Designing a minibinder for a Parcubacteria threonine-tRNA ligase

A phenylalanine on one of the target's strands lies among leucines, forming a greasy patch bordered by loops and an open strand edge. The target is threonine-tRNA ligase from the Parcubacteria group, possibly just one domain of it, and the binder is an 81-residue miniprotein. All structures and binding outcomes here are computed estimates, and none has been measured.

Target sequence: MKALILHANEYLVHAESPSTRIGDCEPEEWLGSDDNTGEGPPRPLKQAFVAERMEECLVVFFQVEEGDTEVMARSLCRYLKKCAKQFKTQRVMVAPFAHLSGSHPDPEIAKDLSSLVFKLCEKWNVNGHHVWEIGSSHWGWNKSLKLDVKGHLNAFKHWSSTKSAND

Starting binder: KKRDRDRRFRDSRDREDNEALAEEAFQALAEKFKDVEDIEFLQILIQIAESFLEKNGGQNPEVQEVLKDLQERLEELKKRQ

Modelled complex:
Amino acid sequence: MKALILHANEYLVHAESPSTRIGDCEPEEWLGSDDNTGEGPPRPLKQAFVAERMEECLVVFFQVEEGDTEVMARSLCRYLKKCAKQFKTQRVMVAPFAHLSGSHPDPEIAKDLSSLVFKLCEKWNVNGHHVWEIGSSHWGWNKSLKLDVKGHLNAFKHWSSTKSAND
Amino acid sequence: KKRDRDRRFRDSRDREDNEALAEEAFQALAEKFKDVEDIEFLQILIQIAESFLEKNGGQNPEVQEVLKDLQERLEELKKRQ
């Protein structure tokens, strides 16, 4: 699992069209629909998700790689919380990518682990305290992106899941 | 002690350290993602470099070089289409 982590003044994405066969789901079906009936919510014909915007935030772009596990997703989530505290922000945009490298994981596994990272970040809001604002980017849409990264020392970081052979 | 000189010296050193760390971070970013074949992601990397240069006066030649390399890689990927 690889990640690029940014401290941003603004993240703005405009979803323009479906880009892949995997990404033809509505945003609420991707992130908010969890019913076991297999029924999706009614789809509004409106393009209400045309723009996703977050200000003064941590943005994480990450890819699930072949052989990734839940342990790695939890490790990334812990690192993201540390970075958000260092950035002094409680706003986090989670943006999974499918094609950052030549690794080609099972698409369903990639979707499940990407969703897990988002859900783990949402769980930072414990005991009814909604201190954290957690957003996500949609898979499989052609998007325009406007990104305004801060100019300070640690405004961008990279992270990879690794195994220590010496432990 | 050296409080009046330390403040000026520290400010100058902090700026130099920040520029060196930014240069190292952009070089590491370019190396980490050197095999990326995703046009959209390369455009994200380019925007990050452009935003950093804008906010730092456009004067960091090492970050400018990373930006040029990213733009060349993007151009090469577009040739495959």

That phenylalanine is target Phe156, and the binder's first two helices cover it and its surroundings. Every swap is made in the binder. Each design is built on and compared with the reference, the best design so far.

1. How do Ala28Tyr, Asp38Leu and Ile48Met fare together? Ala28 grazes target His158, Asp38 rests on target His99, and Ile48 meets target Leu6 and Leu147. Predicted binding is far weaker, so the start remains the reference. The model finds no reliable placement, which leaves the cause unknown.

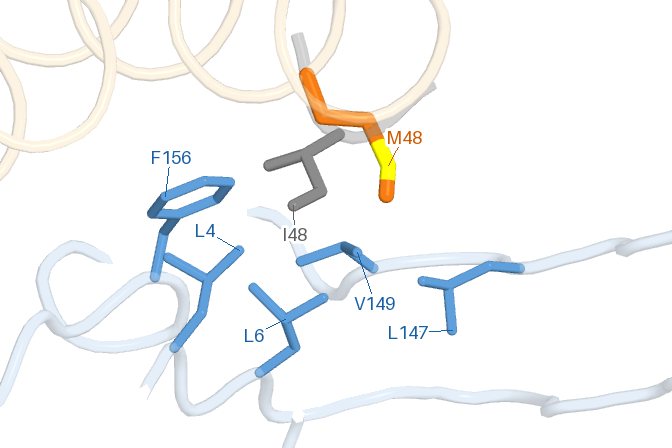
Ile48Met near target Leu6, Leu147 and Phe156, with the old side chain gray, the new one orange and target residues blue. The close-ups each come from a single predicted structure, whose polar contacts are dashed; the description keeps to bonds found in a majority of the models.

2. What about Ala25Met, Ala28Leu, Lys32His and Lys55Leu? Ala25 touches target Phe156, Ala28 and Lys32 lie by target His158, and Lys55 forms a salt bridge with target Asp148. This design underperforms in silico and is dropped. Its position is uncertain. Leucine cannot make the salt bridge, a possible cost, though the other swaps may matter too.

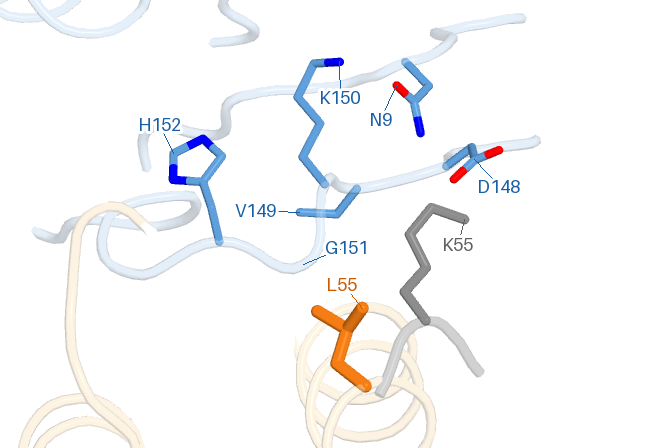
Lys55Leu near target Asp148, Val149 and Lys150, with the variant laid onto the earlier pose.

3. What does Lys32Gly do alone? Lys32, in the first helix, leans on target His158. The design is more likely to bind, by the model, and becomes the reference. Gly32 only brushes target Lys2 and His158, while binder Phe33 now reaches His158. Removing the long side chain may let that ring settle closer, despite some contacts lost elsewhere.

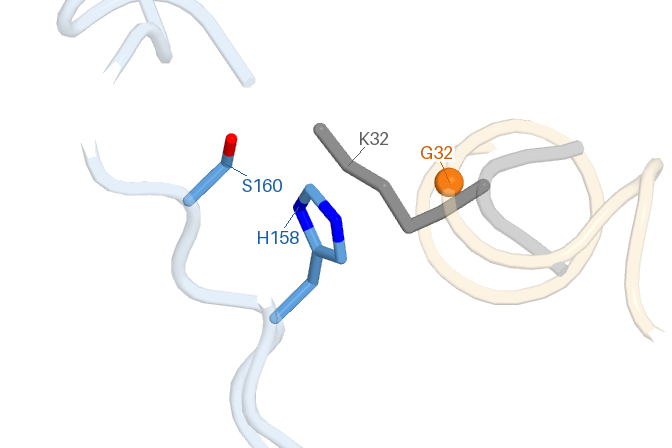
Lys32Gly beside target His158 and Ser160.

4. What follows from Phe26Glu, Phe41Ile, Phe52Arg and Lys55Arg? Phe26 touches target Phe156, and Phe41 sits among target Leu4, Phe61, Phe97 and Leu100. Phe52 and Lys55 meet target Gly151, with Lys55 also pairing with target Asp148. Predicted binding is much weaker, and the swaps are discarded. No dependable pose emerges, plausibly because so much aromatic surface disappears at once.

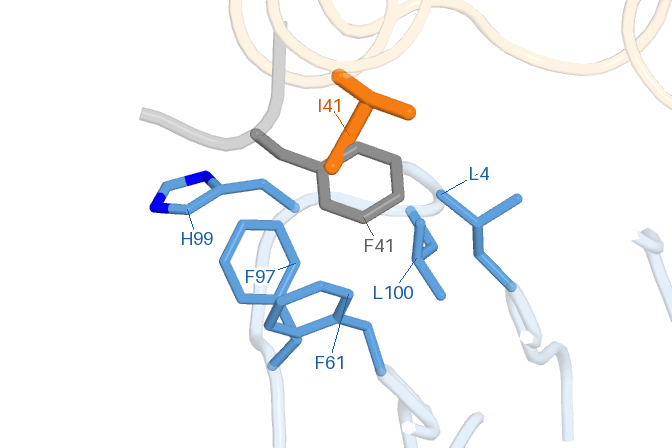
Phe41Ile among target Leu4, Phe61, Phe97 and Leu100.

5. How does Phe26Tyr, which adds just a hydroxyl, compare? Phe26 lies against target Phe156. The design is less likely to bind, by the model, so phenylalanine stays. Tyr26 hardly reaches Phe156, and binder Phe41 loses target Leu4. The polar hydroxyl probably fits poorly here and shifts the packing.

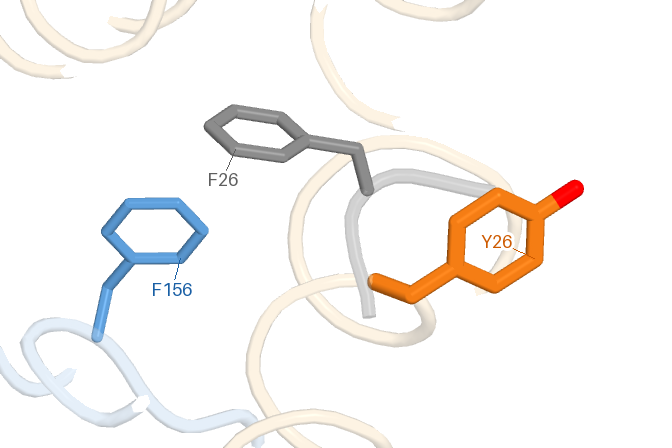
Phe26Tyr beside target Phe156.

6. What comes of Arg8Ala, Phe9Leu and Glu40Phe? Arg8 and Phe9 have no lasting target contact, and Glu40, in the second helix, skims target Asn142. Predicted binding is essentially unchanged, and the reference stands. Phe40 rests on target Asn142 and Leu145, but the added contact brings no net gain in this combination.

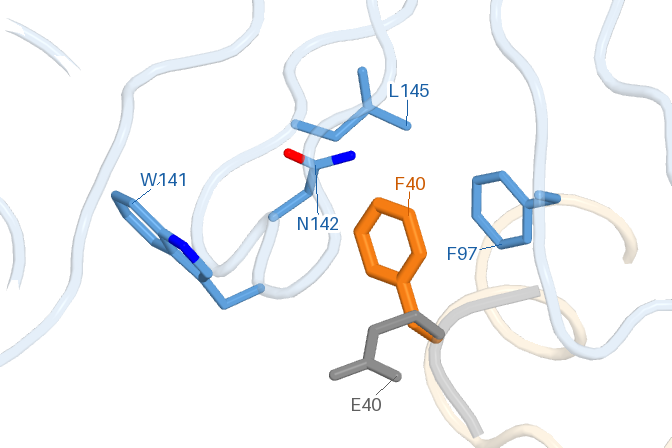
Glu40Phe near target Phe97, Asn142 and Leu145.

7. How does the model treat Leu21Phe, Glu37Tyr and Asn56Arg? Leu21 touches target Leu153, Glu37 grazes target His99, and Asn56 hydrogen-bonds to the backbone of target Gly151. The design underperforms badly in silico and is set aside. It has no trustworthy pose. Crowding by the larger side chains is possible, but no swap can be singled out.

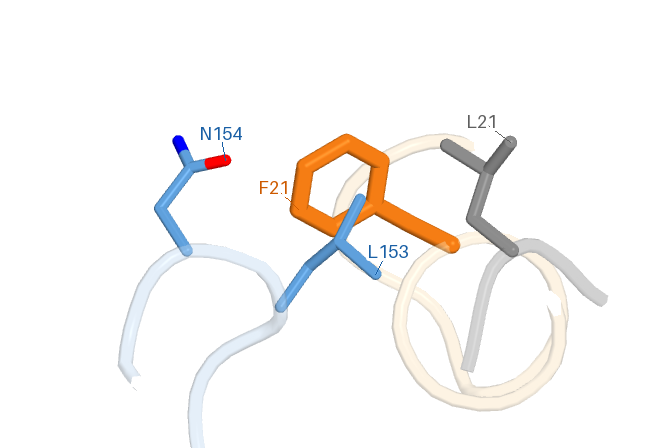
Leu21Phe near target Leu153 and Asn154, with the variant laid onto the earlier pose.

8. What if Glu40Phe comes with Ser12Ala and Asp38Asn? Ser12 is away from the interface, Asp38 sits in a loop against target His99, and Glu40 skims target Asn142. Predicted binding is stronger, and all three swaps enter the reference. Phe40 now meets target Phe97 and Leu145, and Asn38 touches target Phe97 and His99. Better coverage of the Phe97 ring may explain the gain, although the same Phe40 was not enough in design 6.

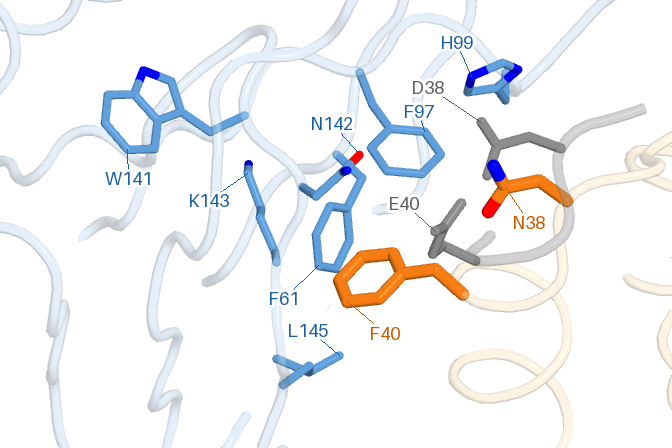
Glu40Phe and Asp38Asn near target Phe97, His99 and Leu145.

9. What happens with Ala25Ser, Phe33Leu, Phe41Ile and Ile48Glu? Ala25 touches target Phe156. Phe33, Phe41 and Ile48 surround target Leu4, with both rings also reaching target Leu100. The design is far less likely to bind, by the model, and is not kept. The binder shifts pose: Leu33 loses contact, Ser25 moves to target His138, and Ile41 lies by target Phe61, Phe97 and Trp139. Glu48 puts a charge against target Leu147, Val149 and Phe156, which, along with the lost rings, probably disrupts the greasy center.

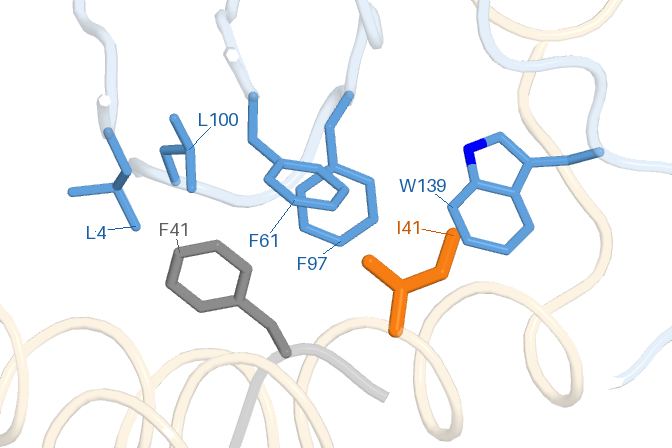
Phe41Ile with target Leu4, Phe61, Phe97 and Trp139.

10. What is the effect of Leu29Phe by itself? Leu29, in the first helix, contacts target Phe156. Predicted binding is far weaker, leaving the reference as it is. The model cannot place the binder with confidence, so contacts offer no explanation.

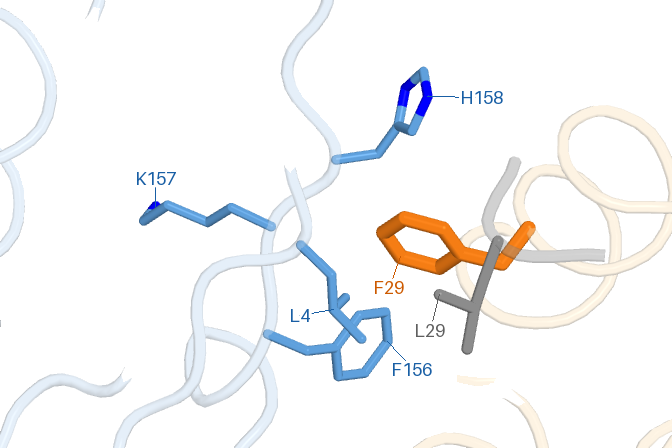
Leu29Phe near target Leu4, Phe156 and His158, with the variant laid onto the earlier pose.

11. And Leu29Phe alongside Phe9Leu and Ala49Val? Leu29 contacts target Phe156, while Phe9 and Ala49 have no steady contact. This design outperforms the reference in silico and replaces it. Phe29 spans target Leu4 and Phe156, and binder Ala22 and Phe26 gain target Leu153. Neither Leu9 nor Val49 touches the target, yet the ring's outcome reverses with them. Perhaps one or both adjust the binder's own packing to accommodate it.

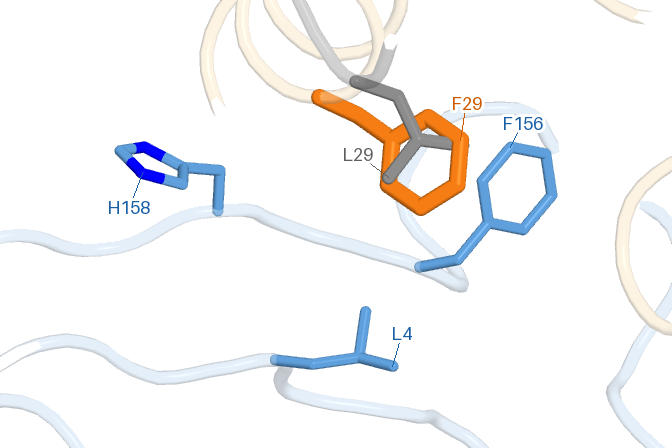
Leu29Phe with target Leu4, Phe156 and His158.

12. Where do Lys1Ser, Ile48Val and Glu54Ala lead? Of the old residues, only Ile48 engages the target, at Leu6, Leu147, Val149 and Phe156. The design is more likely to bind, by the model, and all three swaps carry forward. Val48 keeps those partners except Leu147, and binder Gln47 regains a hydrogen bond to the backbone of target Leu145. The smaller side chain may let the helix sit closer to the strand edge, though its effect is not isolated.

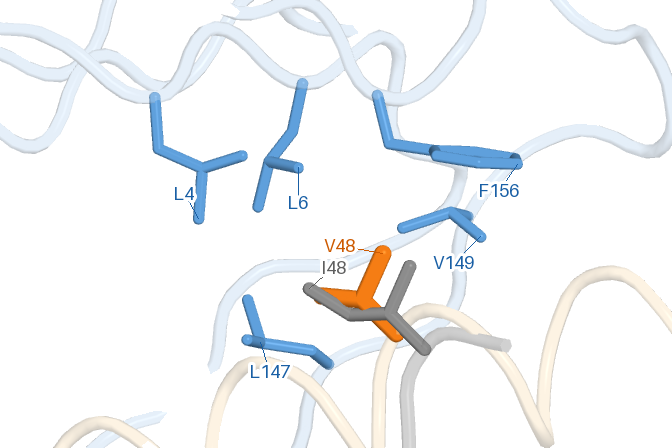
Ile48Val among target Leu6, Leu147, Val149 and Phe156.

13. How do Arg5Pro, Ala22Ile and Ala25Ser compare? Arg5 is off the interface, Ala22 brushes target Leu153 and Asn154, and Ala25 brushes target Asn154 and Lys157. Predicted binding is weaker, and the reference holds. Ile22 takes up target Leu153 as binder Phe26 loses it, and Ser25 lies against target Phe156. The bulkier isoleucine may nudge the helix out of position.

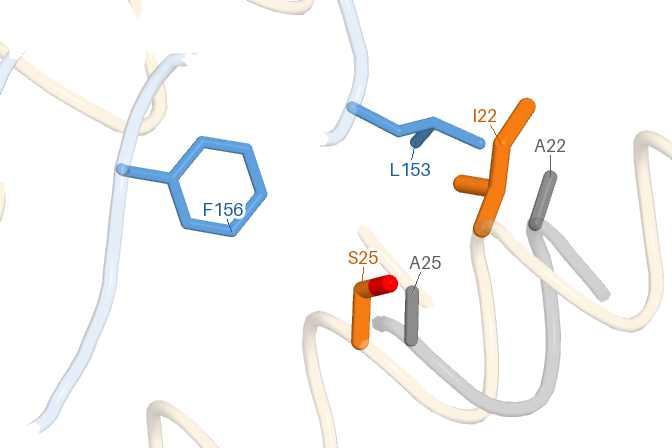
Ala25Ser and Ala22Ile near target Leu153 and Phe156, with the old binder laid onto the new pose.

14. What do Asn38Asp, Gln47Met and Asn56Gln change? Asn38 touches target His99, Gln47 hydrogen-bonds to the backbone of target Leu145 and Leu147, and Asn56 to that of target Gly151. The design performs about the same in silico and is not adopted. Met47 trades hydrogen bonds for nonpolar contact along the same strand, Asp38 hydrogen-bonds to His99, and Gln56 keeps the Gly151 bond. Gains and losses may cancel.

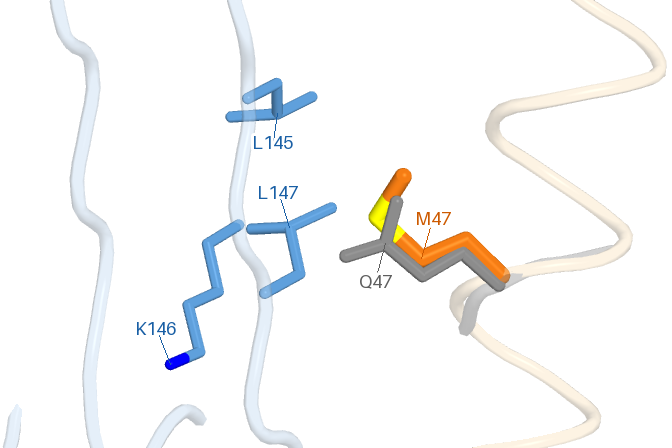
Gln47Met along target Leu145, Lys146 and Leu147.

15. What results from Ala22Ile, Phe26Leu and Phe40Glu? Ala22 grazes target Leu153 and Asn154, Phe26 covers target Leu153 and Phe156, and Phe40 meets target Phe97 and Trp139. The design is much less likely to bind, by the model, and is dropped. Ile22 contacts Leu153, Leu26 retains only Phe156, and Glu40 scarcely reaches Phe97. Losing rings at both ends of the patch is a plausible cause.

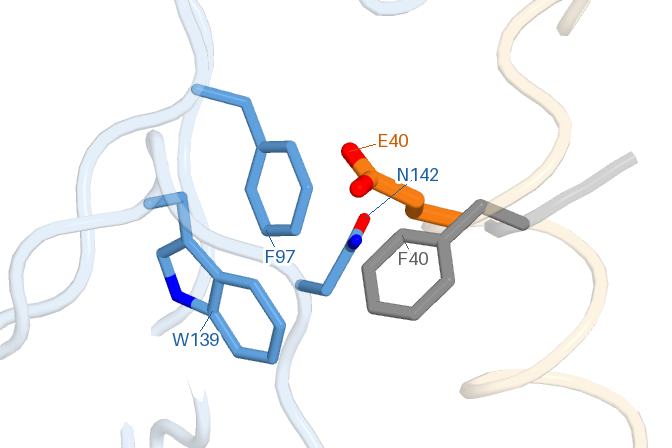
Phe40Glu near target Phe97, Trp139 and Asn142.

16. What if Arg5Pro and Ala25Ser come with Ala28Glu and Leu77Ala? Arg5 and Leu77 lack steady target contacts, Ala25 skims target Asn154 and Lys157, and Ala28 skims target His158. Predicted binding is stronger, making this the reference. Ser25 hydrogen-bonds to target Asn154, binder Asn38 hydrogen-bonds to target His99, and Glu28 lightly touches target His158 and Lys163. These polar contacts may help, but Ser25 formed no such bond in designs 9 and 13, so its value seems to depend on context.

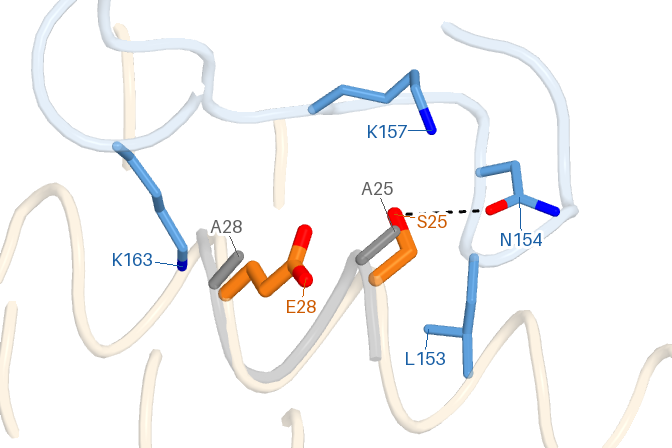
Ala25Ser and Ala28Glu near target Asn154, Lys157 and Lys163.

Design 16 is the best overall, combining the swaps of designs 3, 8, 11, 12 and 16. Its modelled interface is confident, and its predicted binding is far stronger than the start's.

Final binder: SKRDPDRRLRDARDREDNEALAEESFQEFAEGFKDVENIFFLQILIQVVESFLAKNGGQNPEVQEVLKDLQERLEEAKKRQ

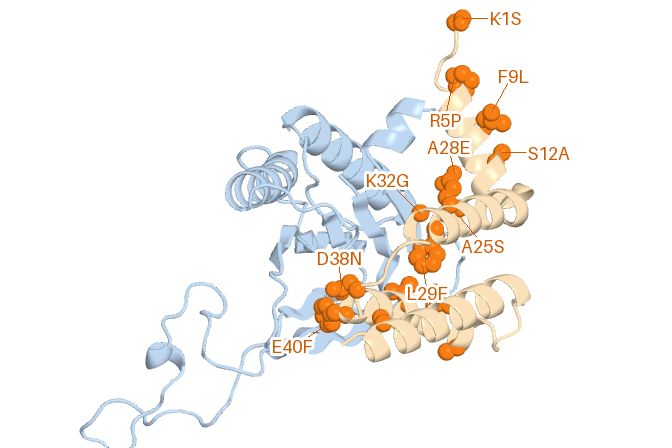
The final complex, with the target pale blue, the binder pale orange and side chains that differ from the start as orange spheres.

The predictions favor an aromatic center. Binder Phe26, Phe29 and Phe52 gather around target Phe156, while binder Phe33, Phe40 and Phe41 cover the stretch from target His158 and Leu4 to Phe97 and Trp139. Phe29 is favored only in the company of Leu9 and Val49. Between the rings, the best design uses aliphatic Ile44, Leu45 and Val48, and it keeps positions 22, 25 and 32 small.

Around that center, the favored designs use polar side chains. Binder Gln47, Ser51, Lys55 and Asn56 hydrogen-bond to the target backbone between Leu145 and Gly151, and Lys55 also pairs with target Asp148. Binder Ser25 and Asn38 bond to target Asn154 and His99. Methionine at binder position 47 appears tolerable.

The predictions disfavor tyrosine at binder position 26. Less certainly, because these swaps came in groups, they also disfavor isoleucine at 22, a charge at 48, and replacing the central rings with smaller or charged side chains.